Interviewer: A phenylalanine on a helix stands out at this site, among many acidic residues. The target is a bacterial single-stranded DNA-binding protein: MISSEYVVKKSNDKDLHLIIELGLPESDPTSETGDYRCKFSVLALDIDEYIYGVDAIQSYCMALKRFNFLVNDVISEGGKFYYPGFLDIEVDILATYF

The starting binder is an antibody Fv: VH: QVQLQQSGDDLVKPGASVKLSCKASGYSFKLHYIDWIKQRPGQGLEWIGRIYPYDGNTYYNEIFKGKATLTVDISSSTAYIQLSSLSSEDSAVYFCARLRAKPGALYYWGQGTSVTVSS VL: DIQMTQSPASLSASVGETVTITCRTSGDIRKELAWYQQKQGKSPQLLVYNADNLVDGVPSRFSGSGSVTQYTLKISSLQPEDFGNYYCQHTGGKPPTFGGGTKVEIK

Modelled complex:
């Protein structure tokens, strides 16, 4: 399980603490086609789901795409990302992670 | 408050198409699947498919491929199901639903839309 | 696809009785199973998730159990408001199929 914590600031809203978790890819025990799945979890946003792929690498890549989608959605709603303890310095997640 | 508000009931003719809506509110519409479920009168629940609103990616139950088409309009936070070539077998209540992370199951349900296909 | 076989298809019981509904699966679903209650004319309501976790606000007379290929929903001290249909679902499935349902009638 890979995990990182961020603080999201949005004007007029209370700060939102996000813990973003990515599970290691695993084979789907019920797949007849041998698919893989990777957990993507952001409980503060009510997200805890398996992301499927045809193999382990694809499932992991698809989970990273969900992280990218989440960041884009937060930014489109006026949110800005920070590391905990460094709330003066905005993190450009899109430029530095993707 | 998470809410899924579905469109009103429809009476439609055989061979026509119908498009049902599910308007979402109270959460980040783009980041959560919307599932669709069919229930014929006096019958059980059948899972139709799901759509991820951010990119429009869909997954269908094989028996509904060619019958159901799932779409979204992000600007209005609305999911749609279109049912084509309607027959009496399509007369049912159609639900939209969304997972909740805890419990990892369909927790939020729309009120359902009844479709009646009359001869 | 994992096949979900619910039994019984229907049952009748008196208020105060304990009833058990079974969901058998064609393969190991690793407790990725939910139970739903649907009262006539209403949307389904989630009762149990991950086979044995009760949703907050659901009366404690409901309980889920099971593993691998056999799962049960138990209703202790049946109440008049418990009549309706009950469905299991393979929540981790692709597709996440429902069982055929169990109709519970109160005598």
């Amino acid at each position: 399980m890979i995990s990182s914590e961020y603080v999201v600031k949005k004007s007029n809203d209370k700060d939102l603490h996000l813990i973003i978790e990515l599970g290691l890819p695993e084979s789907d025990p019920t797949s007849e086609t041998g698919d893989y799945r990777c957990k993507f979890s952001v409980l503060a946003l009510d997200i805890d789901e398996y992301i499927y792929g045809v193999d382990a690498i694809q499932s992991y890549c698809m989970a990273l795409k969900r992280f990218n989608f989440l960041v884009n959605d937060v930014i489109s709603e006026g949110g800005k990302f920070y590391y905990p303890g460094f709330l003066d310095i905005e993190v450009d997640i899109l430029a530095t992670y993707f | 408050q998470v809410q899924l508000q579905q469109s009103g009931d429809d009476l439609v003719k055989p061979g026509a198409s119908v498009k049902l809506s599910c308007k979402a509110s109270g959460y980040s519409f783009k980041l959560h699947y919307i599932d669709w479920i069919k229930q014929r009168p006096g019958q059980g629940l059948e899972w139709i498919g799901r759509i991820y609103p951010y990119d429009g990616n869909t997954y269908y139950n094989e028996i509904f491929k060619g019958k159901a088409t799932l779409t979204v309009d992000i600007s209005s936070s609305t999911a749609y199901i279109q049912l084509s070539s309607l027959s009496s077998e399509d007369s049912a209540v159609y639900f939209c639903a969304r997972l909740r992370a805890k419990p990892g199951a369909l927790y939020y349900w729309g009120q359902g839309t009844s479709v009646t296909v009359s001869s | 696809d994992i096949q979900m076989t619910q039994s019984p298809a229907s049952l009748s019981a008196s208020v105060g009785e304990t009833v058990t509904i079974t969901c058998r699966t064609s393969g190991d679903i690793r407790k990725e199973l939910a139970w739903y209650q649907q009262k006539q004319g209403k949307s389904p309501q989630l009762l149990v998730y991950n086979a044995d976790n009760l949703v907050d606000g659901v009366p404690s007379r409901f309980s889920g159990s099971g593993s691998v290929t056999q799962y049960t929903l138990k209703i202790s001290s049946l109440q008049p408001e418990d009549f309706g249909n009950y469905y299991c679902q393979h929540t981790g499935g692709k597709p996440p199929t429902f069982g055929g349902g169990t109709k519970v009638e109160i005598k």

How do they meet?

Designer: Every structure and outcome here is computed, and nothing is measured. Numbering runs sequentially along each chain, without an antibody scheme. That phenylalanine, target Phe69, lies against heavy-chain Leu31, Tyr52, Tyr54 and Asp55. Heavy-chain Lys30, Arg98 and Lys102 pair with target Asp73, Asp46 and Asp48 respectively, while the light chain meets target Pro29, Thr30 and Arg37.

Interviewer: True or false: heavy-chain Y54F is predicted to outperform the starting design.

Designer: False, it does far worse. Heavy-chain Tyr54 rests on target Phe69, and the mutant has no reliable bound arrangement. Only the hydroxyl is removed, which suggests it matters, though the contacts don't show why.

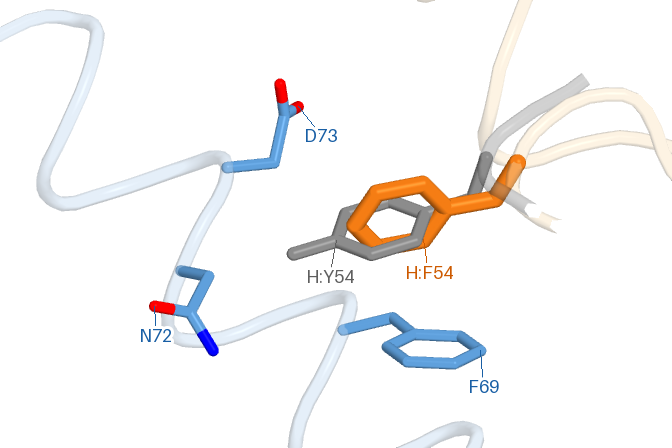
Heavy-chain Y54F near target Phe69, Asn72 and Asp73, with the old side chain gray, the new one orange and target residues blue. In every panel, a dashed line is a polar contact in that particular model; only those that persist from model to model count as bonds in the text.

Interviewer: Suppose heavy-chain Y52D + light-chain E32K were present. Would the binder be poorer?

Designer: Yes, far poorer in the prediction, with no dependable placement. Heavy-chain Tyr52 lies against target Arg66 and Phe69, and light-chain Glu32 forms a salt bridge with target Arg37. Losing the ring or reversing the charge could each be responsible.

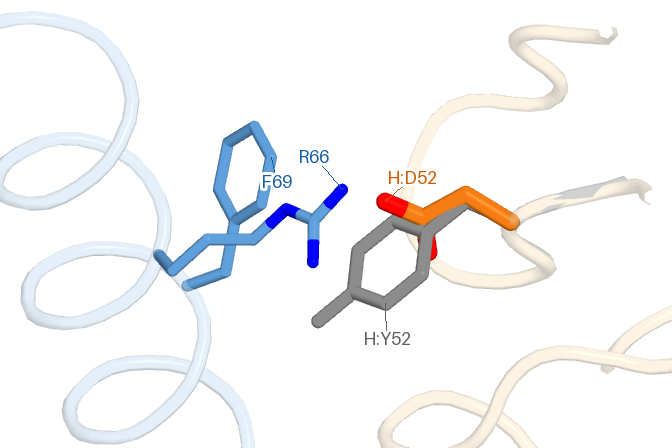
Heavy-chain Y52D, overlaid on the earlier pose, with target Arg66 and Phe69.

Interviewer: Rate heavy-chain N57D: helps, hurts, or neutral?

Designer: It hurts predicted binding badly. Heavy-chain Asn57 has no consistent target contact, yet adding a negative charge there leaves the docking uncertain. The contacts don't explain this.

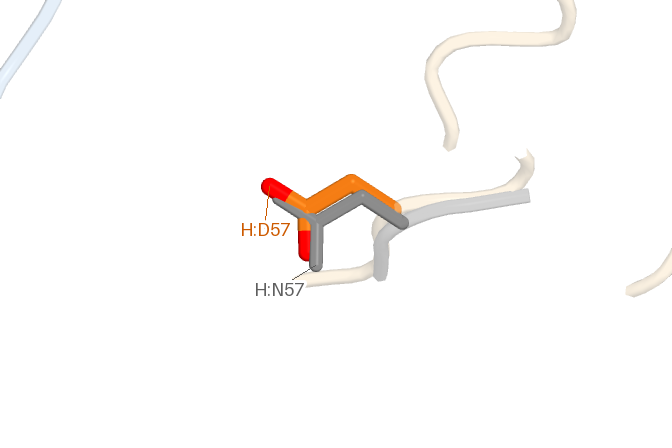
Heavy-chain N57D on the earlier pose, with no target residue close enough to draw.

Interviewer: True or false: heavy-chain S28N + light-chain R30K would beat the running best, still the starting design.

Designer: False, it is predicted to fall far behind. Heavy-chain Ser28 grazes target Asp73, and light-chain Arg30 leans on target Pro29. Both swaps look mild, but the mutant finds no convincing fit. Lysine keeps the charge, so shape at either position may matter.

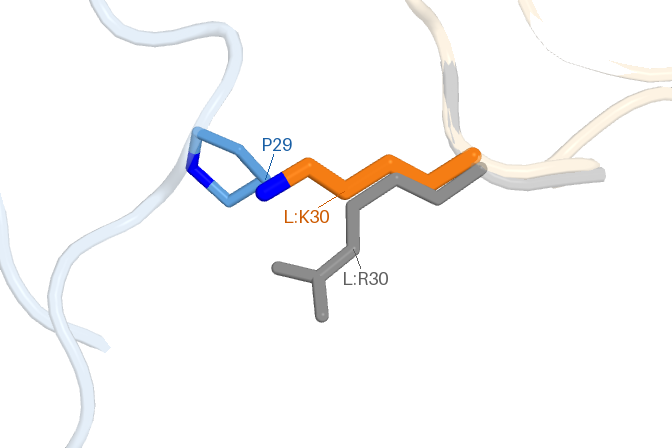
Light-chain R30K, superimposed on the earlier pose, beside target Pro29.

Interviewer: With heavy-chain P103K, would binding be poorer?

Designer: Yes, much poorer as modelled, and the bound position becomes unclear. Heavy-chain Pro103 makes no steady target contact. Proline restricts the backbone, so replacing it might disturb CDR-H3, the third heavy-chain binding loop, in this design.

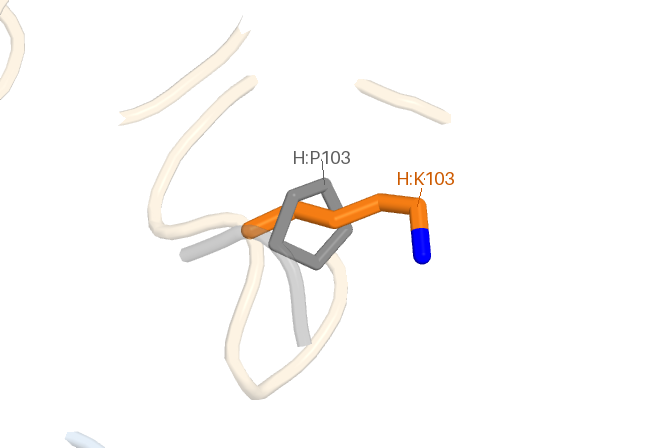
Heavy-chain P103K, with no target residue within drawing range.

Interviewer: Does heavy-chain N57D + K102G help, hurt, or change nothing?

Designer: It helps predicted binding, and both swaps enter the running best. Heavy-chain Lys102 touches target Leu43 and pairs with Asp48; glycine only brushes Asp48, and heavy-chain Asp57 has no steady partner. Heavy-chain Arg100 gains a salt bridge to target Asp46, and heavy-chain Pro103 settles against target Asp48. Hydrogen bonds from heavy-chain His32 and Ala101 to target Asp46 disappear, as does heavy-chain Leu31's contact with target Ile47. Since N57D alone hurts, glycine seems to rescue it, perhaps by letting the loop resettle.

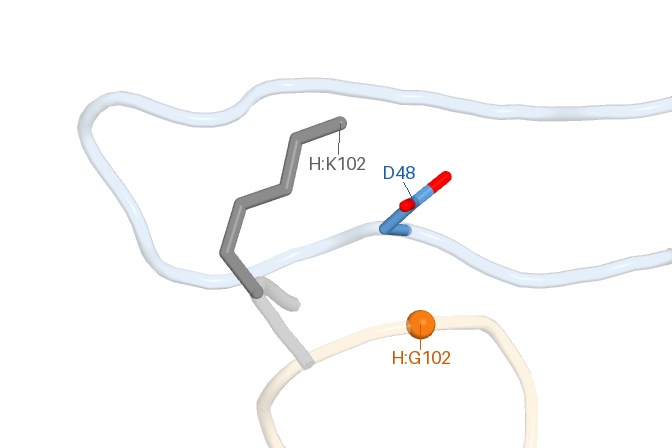
Heavy-chain K102G beside target Asp48, with the old binder laid onto the new pose.

Interviewer: True or false: heavy-chain Y33Q + Y52L would outperform that running best.

Designer: False, computed binding is far worse, with no trustworthy docking. Heavy-chain Tyr33 lies against target Glu49 and Arg66 and hydrogen-bonds to the latter, while heavy-chain Tyr52 covers target Arg66 and Phe69. Flat rings probably suit these surfaces better than glutamine and leucine, though the swaps can't be separated.

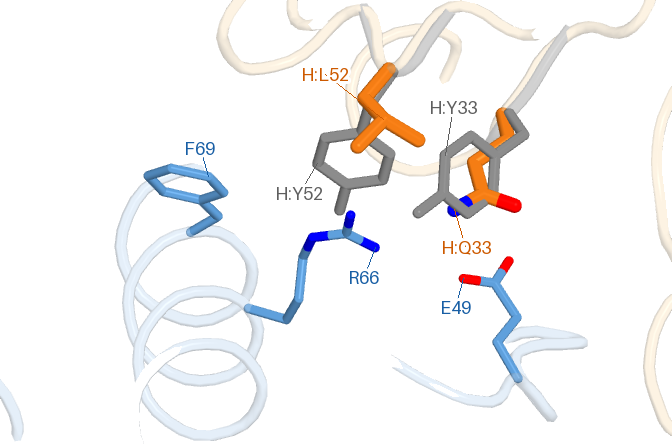
Heavy-chain Y33Q + Y52L on the earlier pose, with target Glu49, Arg66 and Phe69.

Interviewer: Suppose it carried heavy-chain Y52N + light-chain R30Q. A poorer binder?

Designer: Yes, predicted to be far poorer, without a settled pose. Asparagine offers target Arg66 and Phe69 no ring, and glutamine replaces the arginine resting on target Pro29. Removing a positive charge near target Arg37 might ease repulsion, but any such benefit is outweighed.

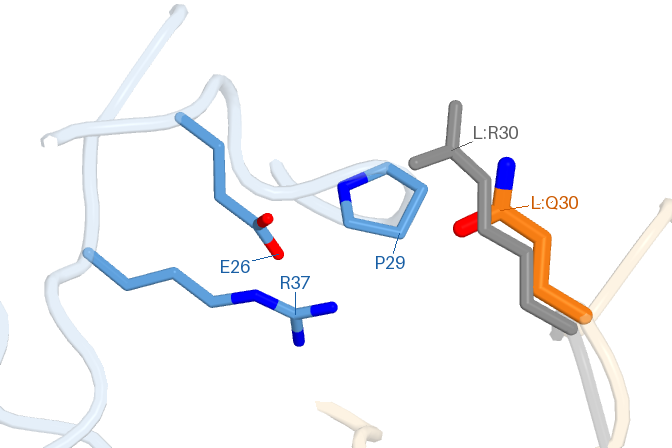
Light-chain R30Q with target Glu26, Pro29 and Arg37.

Interviewer: How would you rate heavy-chain L31M + light-chain E32F?

Designer: It hurts greatly in the prediction, and no reliable complex forms. Heavy-chain Leu31 nestles against target Phe69, Leu70 and Asp73, where flexible methionine may fit less well. Phenylalanine also cannot keep the light chain's salt bridge to target Arg37. Either could explain it.

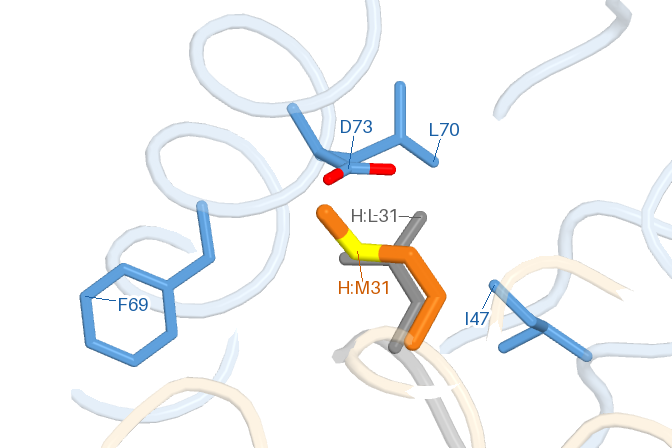
Heavy-chain L31M, overlaid on the earlier pose, among target Ile47, Phe69, Leu70 and Asp73.

Interviewer: True or false: light-chain P96R would beat the running best.

Designer: False, it is expected to bind far worse. Light-chain Pro96 has no lasting target contact, and the mutant can't be placed with confidence. Altered loop shape is possible, but the contacts give no answer.

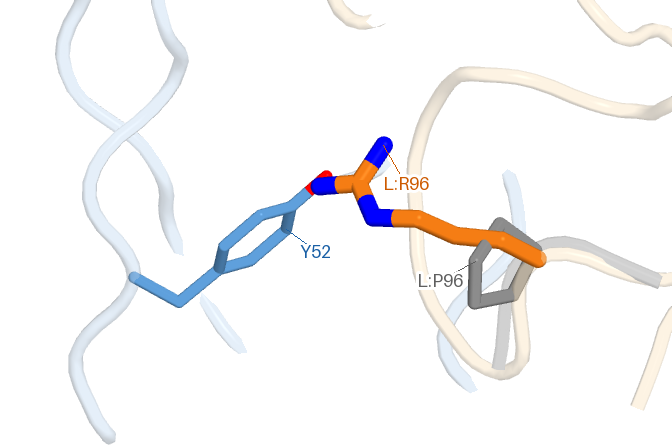
Light-chain P96R on the earlier pose, near target Tyr52.

Interviewer: Suppose light-chain P95L were present. Would binding suffer?

Designer: No, predicted binding improves, and the swap is kept. Neither proline nor leucine steadily touches the target. A backbone hydrogen bond to target Tyr52 shifts from light-chain Gly92 to Gly93, so the benefit may come indirectly from a loop adjustment.

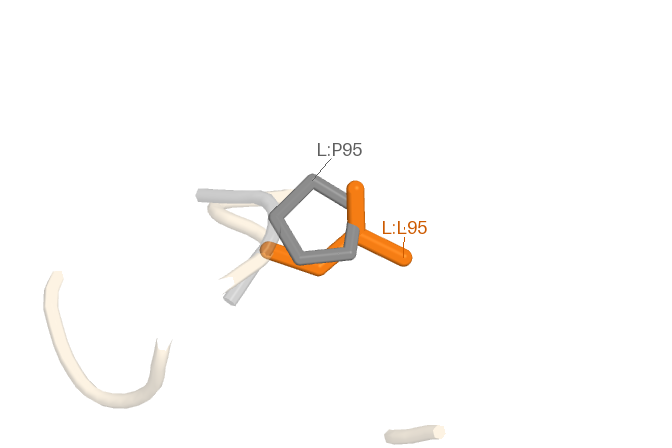
Light-chain P95L, with no target residue near enough to show.

Interviewer: Rate heavy-chain H32Y + light-chain D28E: helps, hurts, or neutral?

Designer: It hurts modelled binding severely, leaving the pose in doubt. Heavy-chain His32 hydrogen-bonds to the backbone of target Leu45 and rests on Ile47, whereas light-chain Asp28 only skims target Thr30. The bulkier tyrosine may spoil that hydrogen bond, but neither swap appears alone.

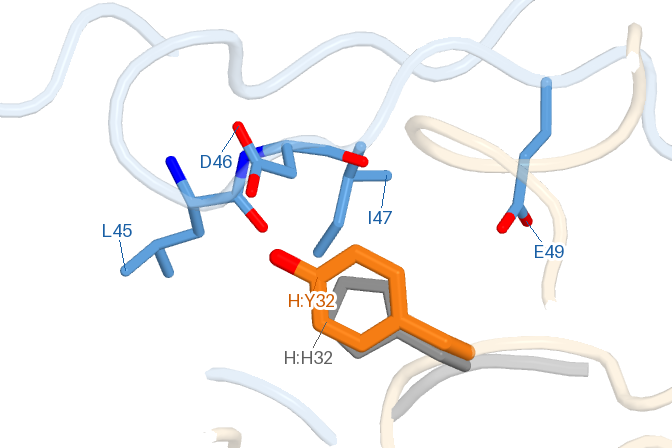
Heavy-chain H32Y on the earlier pose, with target Leu45, Asp46, Ile47 and Glu49.

Interviewer: True or false: heavy-chain Y52F would outperform the running best.

Designer: False, the two roughly tie in the prediction, so tyrosine stays. Phenylalanine keeps the contacts with target Arg66 and Phe69, suggesting the hydroxyl is dispensable. A need for the ring would also fit the aspartate, leucine and asparagine mutants, though each carries another swap.

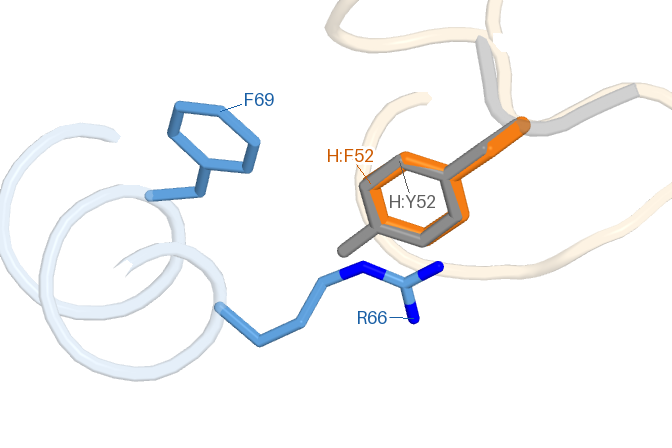
Heavy-chain Y52F beside target Arg66 and Phe69.

Interviewer: Suppose heavy-chain P103K + light-chain P96R were present together. Would the binder be poorer?

Designer: No, it is predicted to be better, and both join the running best. Heavy-chain Pro103 by now rests on target Asp48 and Tyr50; lysine gives that up, and light-chain position 96 still has no steady target contact. Elsewhere, heavy-chain Arg50 gains a salt bridge to target Glu49, heavy-chain Leu31 regains target Ile47, and heavy-chain Ala101 recovers its hydrogen bond to target Asp46 as heavy-chain Arg100 loses its bridge there. Each swap hurts alone in an earlier design, so they may depend on each other or on the swaps adopted since.

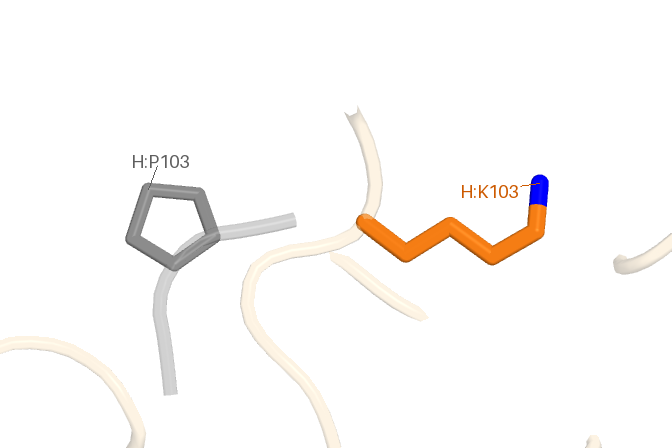
Heavy-chain P103K, with the old binder laid onto the new pose and no target residue close enough to draw.

Interviewer: Is heavy-chain Y59H + R100L helpful, harmful, or neutral?

Designer: Very harmful to predicted binding. Heavy-chain Tyr59 grazes target Tyr52, and histidine loses that touch. At heavy-chain position 100, arginine and leucine both just brush target Asp46. Such small contact changes don't explain the drop, though losing positive charge near an acidic stretch may contribute.

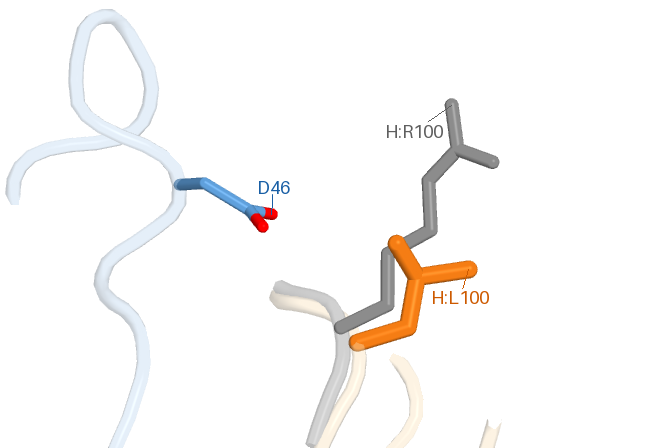
Heavy-chain R100L beside target Asp46.

Interviewer: True or false: heavy-chain R98N + light-chain G92Y would beat the running best.

Designer: False, it is computed to be far worse, with no credible docking. Heavy-chain Arg98 makes a salt bridge with target Asp46, which asparagine cannot. The backbone of light-chain Gly92 now hydrogen-bonds to target Arg37 and Tyr52, and a large ring could crowd that approach. Either may be responsible.

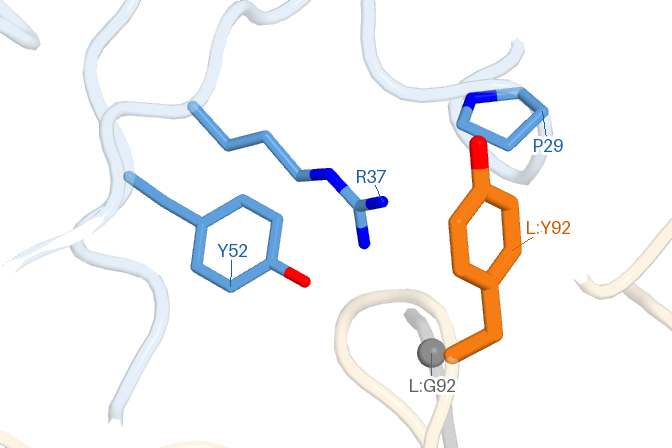
Light-chain G92Y with target Pro29, Arg37 and Tyr52.

Interviewer: Which design comes out best overall?

Designer: The one carrying heavy-chain N57D + K102G + P103K and light-chain P95L + P96R. It is predicted to bind far better than the start, with a confidently modelled interface. Its sequence is: VH: QVQLQQSGDDLVKPGASVKLSCKASGYSFKLHYIDWIKQRPGQGLEWIGRIYPYDGDTYYNEIFKGKATLTVDISSSTAYIQLSSLSSEDSAVYFCARLRAGKGALYYWGQGTSVTVSS VL: DIQMTQSPASLSASVGETVTITCRTSGDIRKELAWYQQKQGKSPQLLVYNADNLVDGVPSRFSGSGSVTQYTLKISSLQPEDFGNYYCQHTGGKLRTFGGGTKVEIK

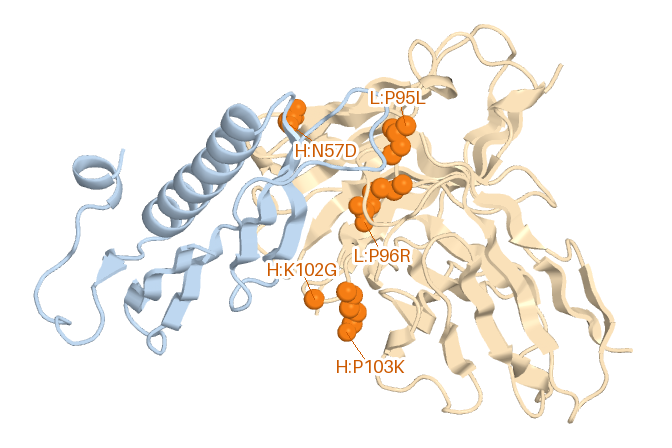
The whole final complex, target pale blue and binder pale orange, with side chains that differ from the start as orange spheres.

Interviewer: So what does this target want from a binder?

Designer: The predictions favor a hydrophobic, aromatic cover over target Phe69 and Arg66: heavy-chain Leu31, Tyr33, Tyr54 with its hydroxyl, and either tyrosine or phenylalanine at position 52.

Around that, they favor complementary charges. In the final model, heavy-chain Lys30, Arg50, Asp57 and Arg98 pair with target Asp73, Glu49, Arg66 and Asp46 respectively. Light-chain Glu32 and Lys94 pair with target Arg37 and Asp35.

Small residues suit the places where the binder's backbone makes the hydrogen bonds: heavy-chain Ala101 and Gly102 at target Asp46 and Asp48, and light-chain Gly92 at target Arg37 and Tyr52. Heavy-chain His32, in turn, reaches the target's backbone.

The predictions argue against removing those rings, breaking the bridges from heavy-chain Arg98 and light-chain Glu32, or adding bulk at heavy-chain His32 and light-chain Gly92, although much of that evidence comes from paired swaps. They also favor judging loop swaps in combination, since one that hurts alone can belong to a better design.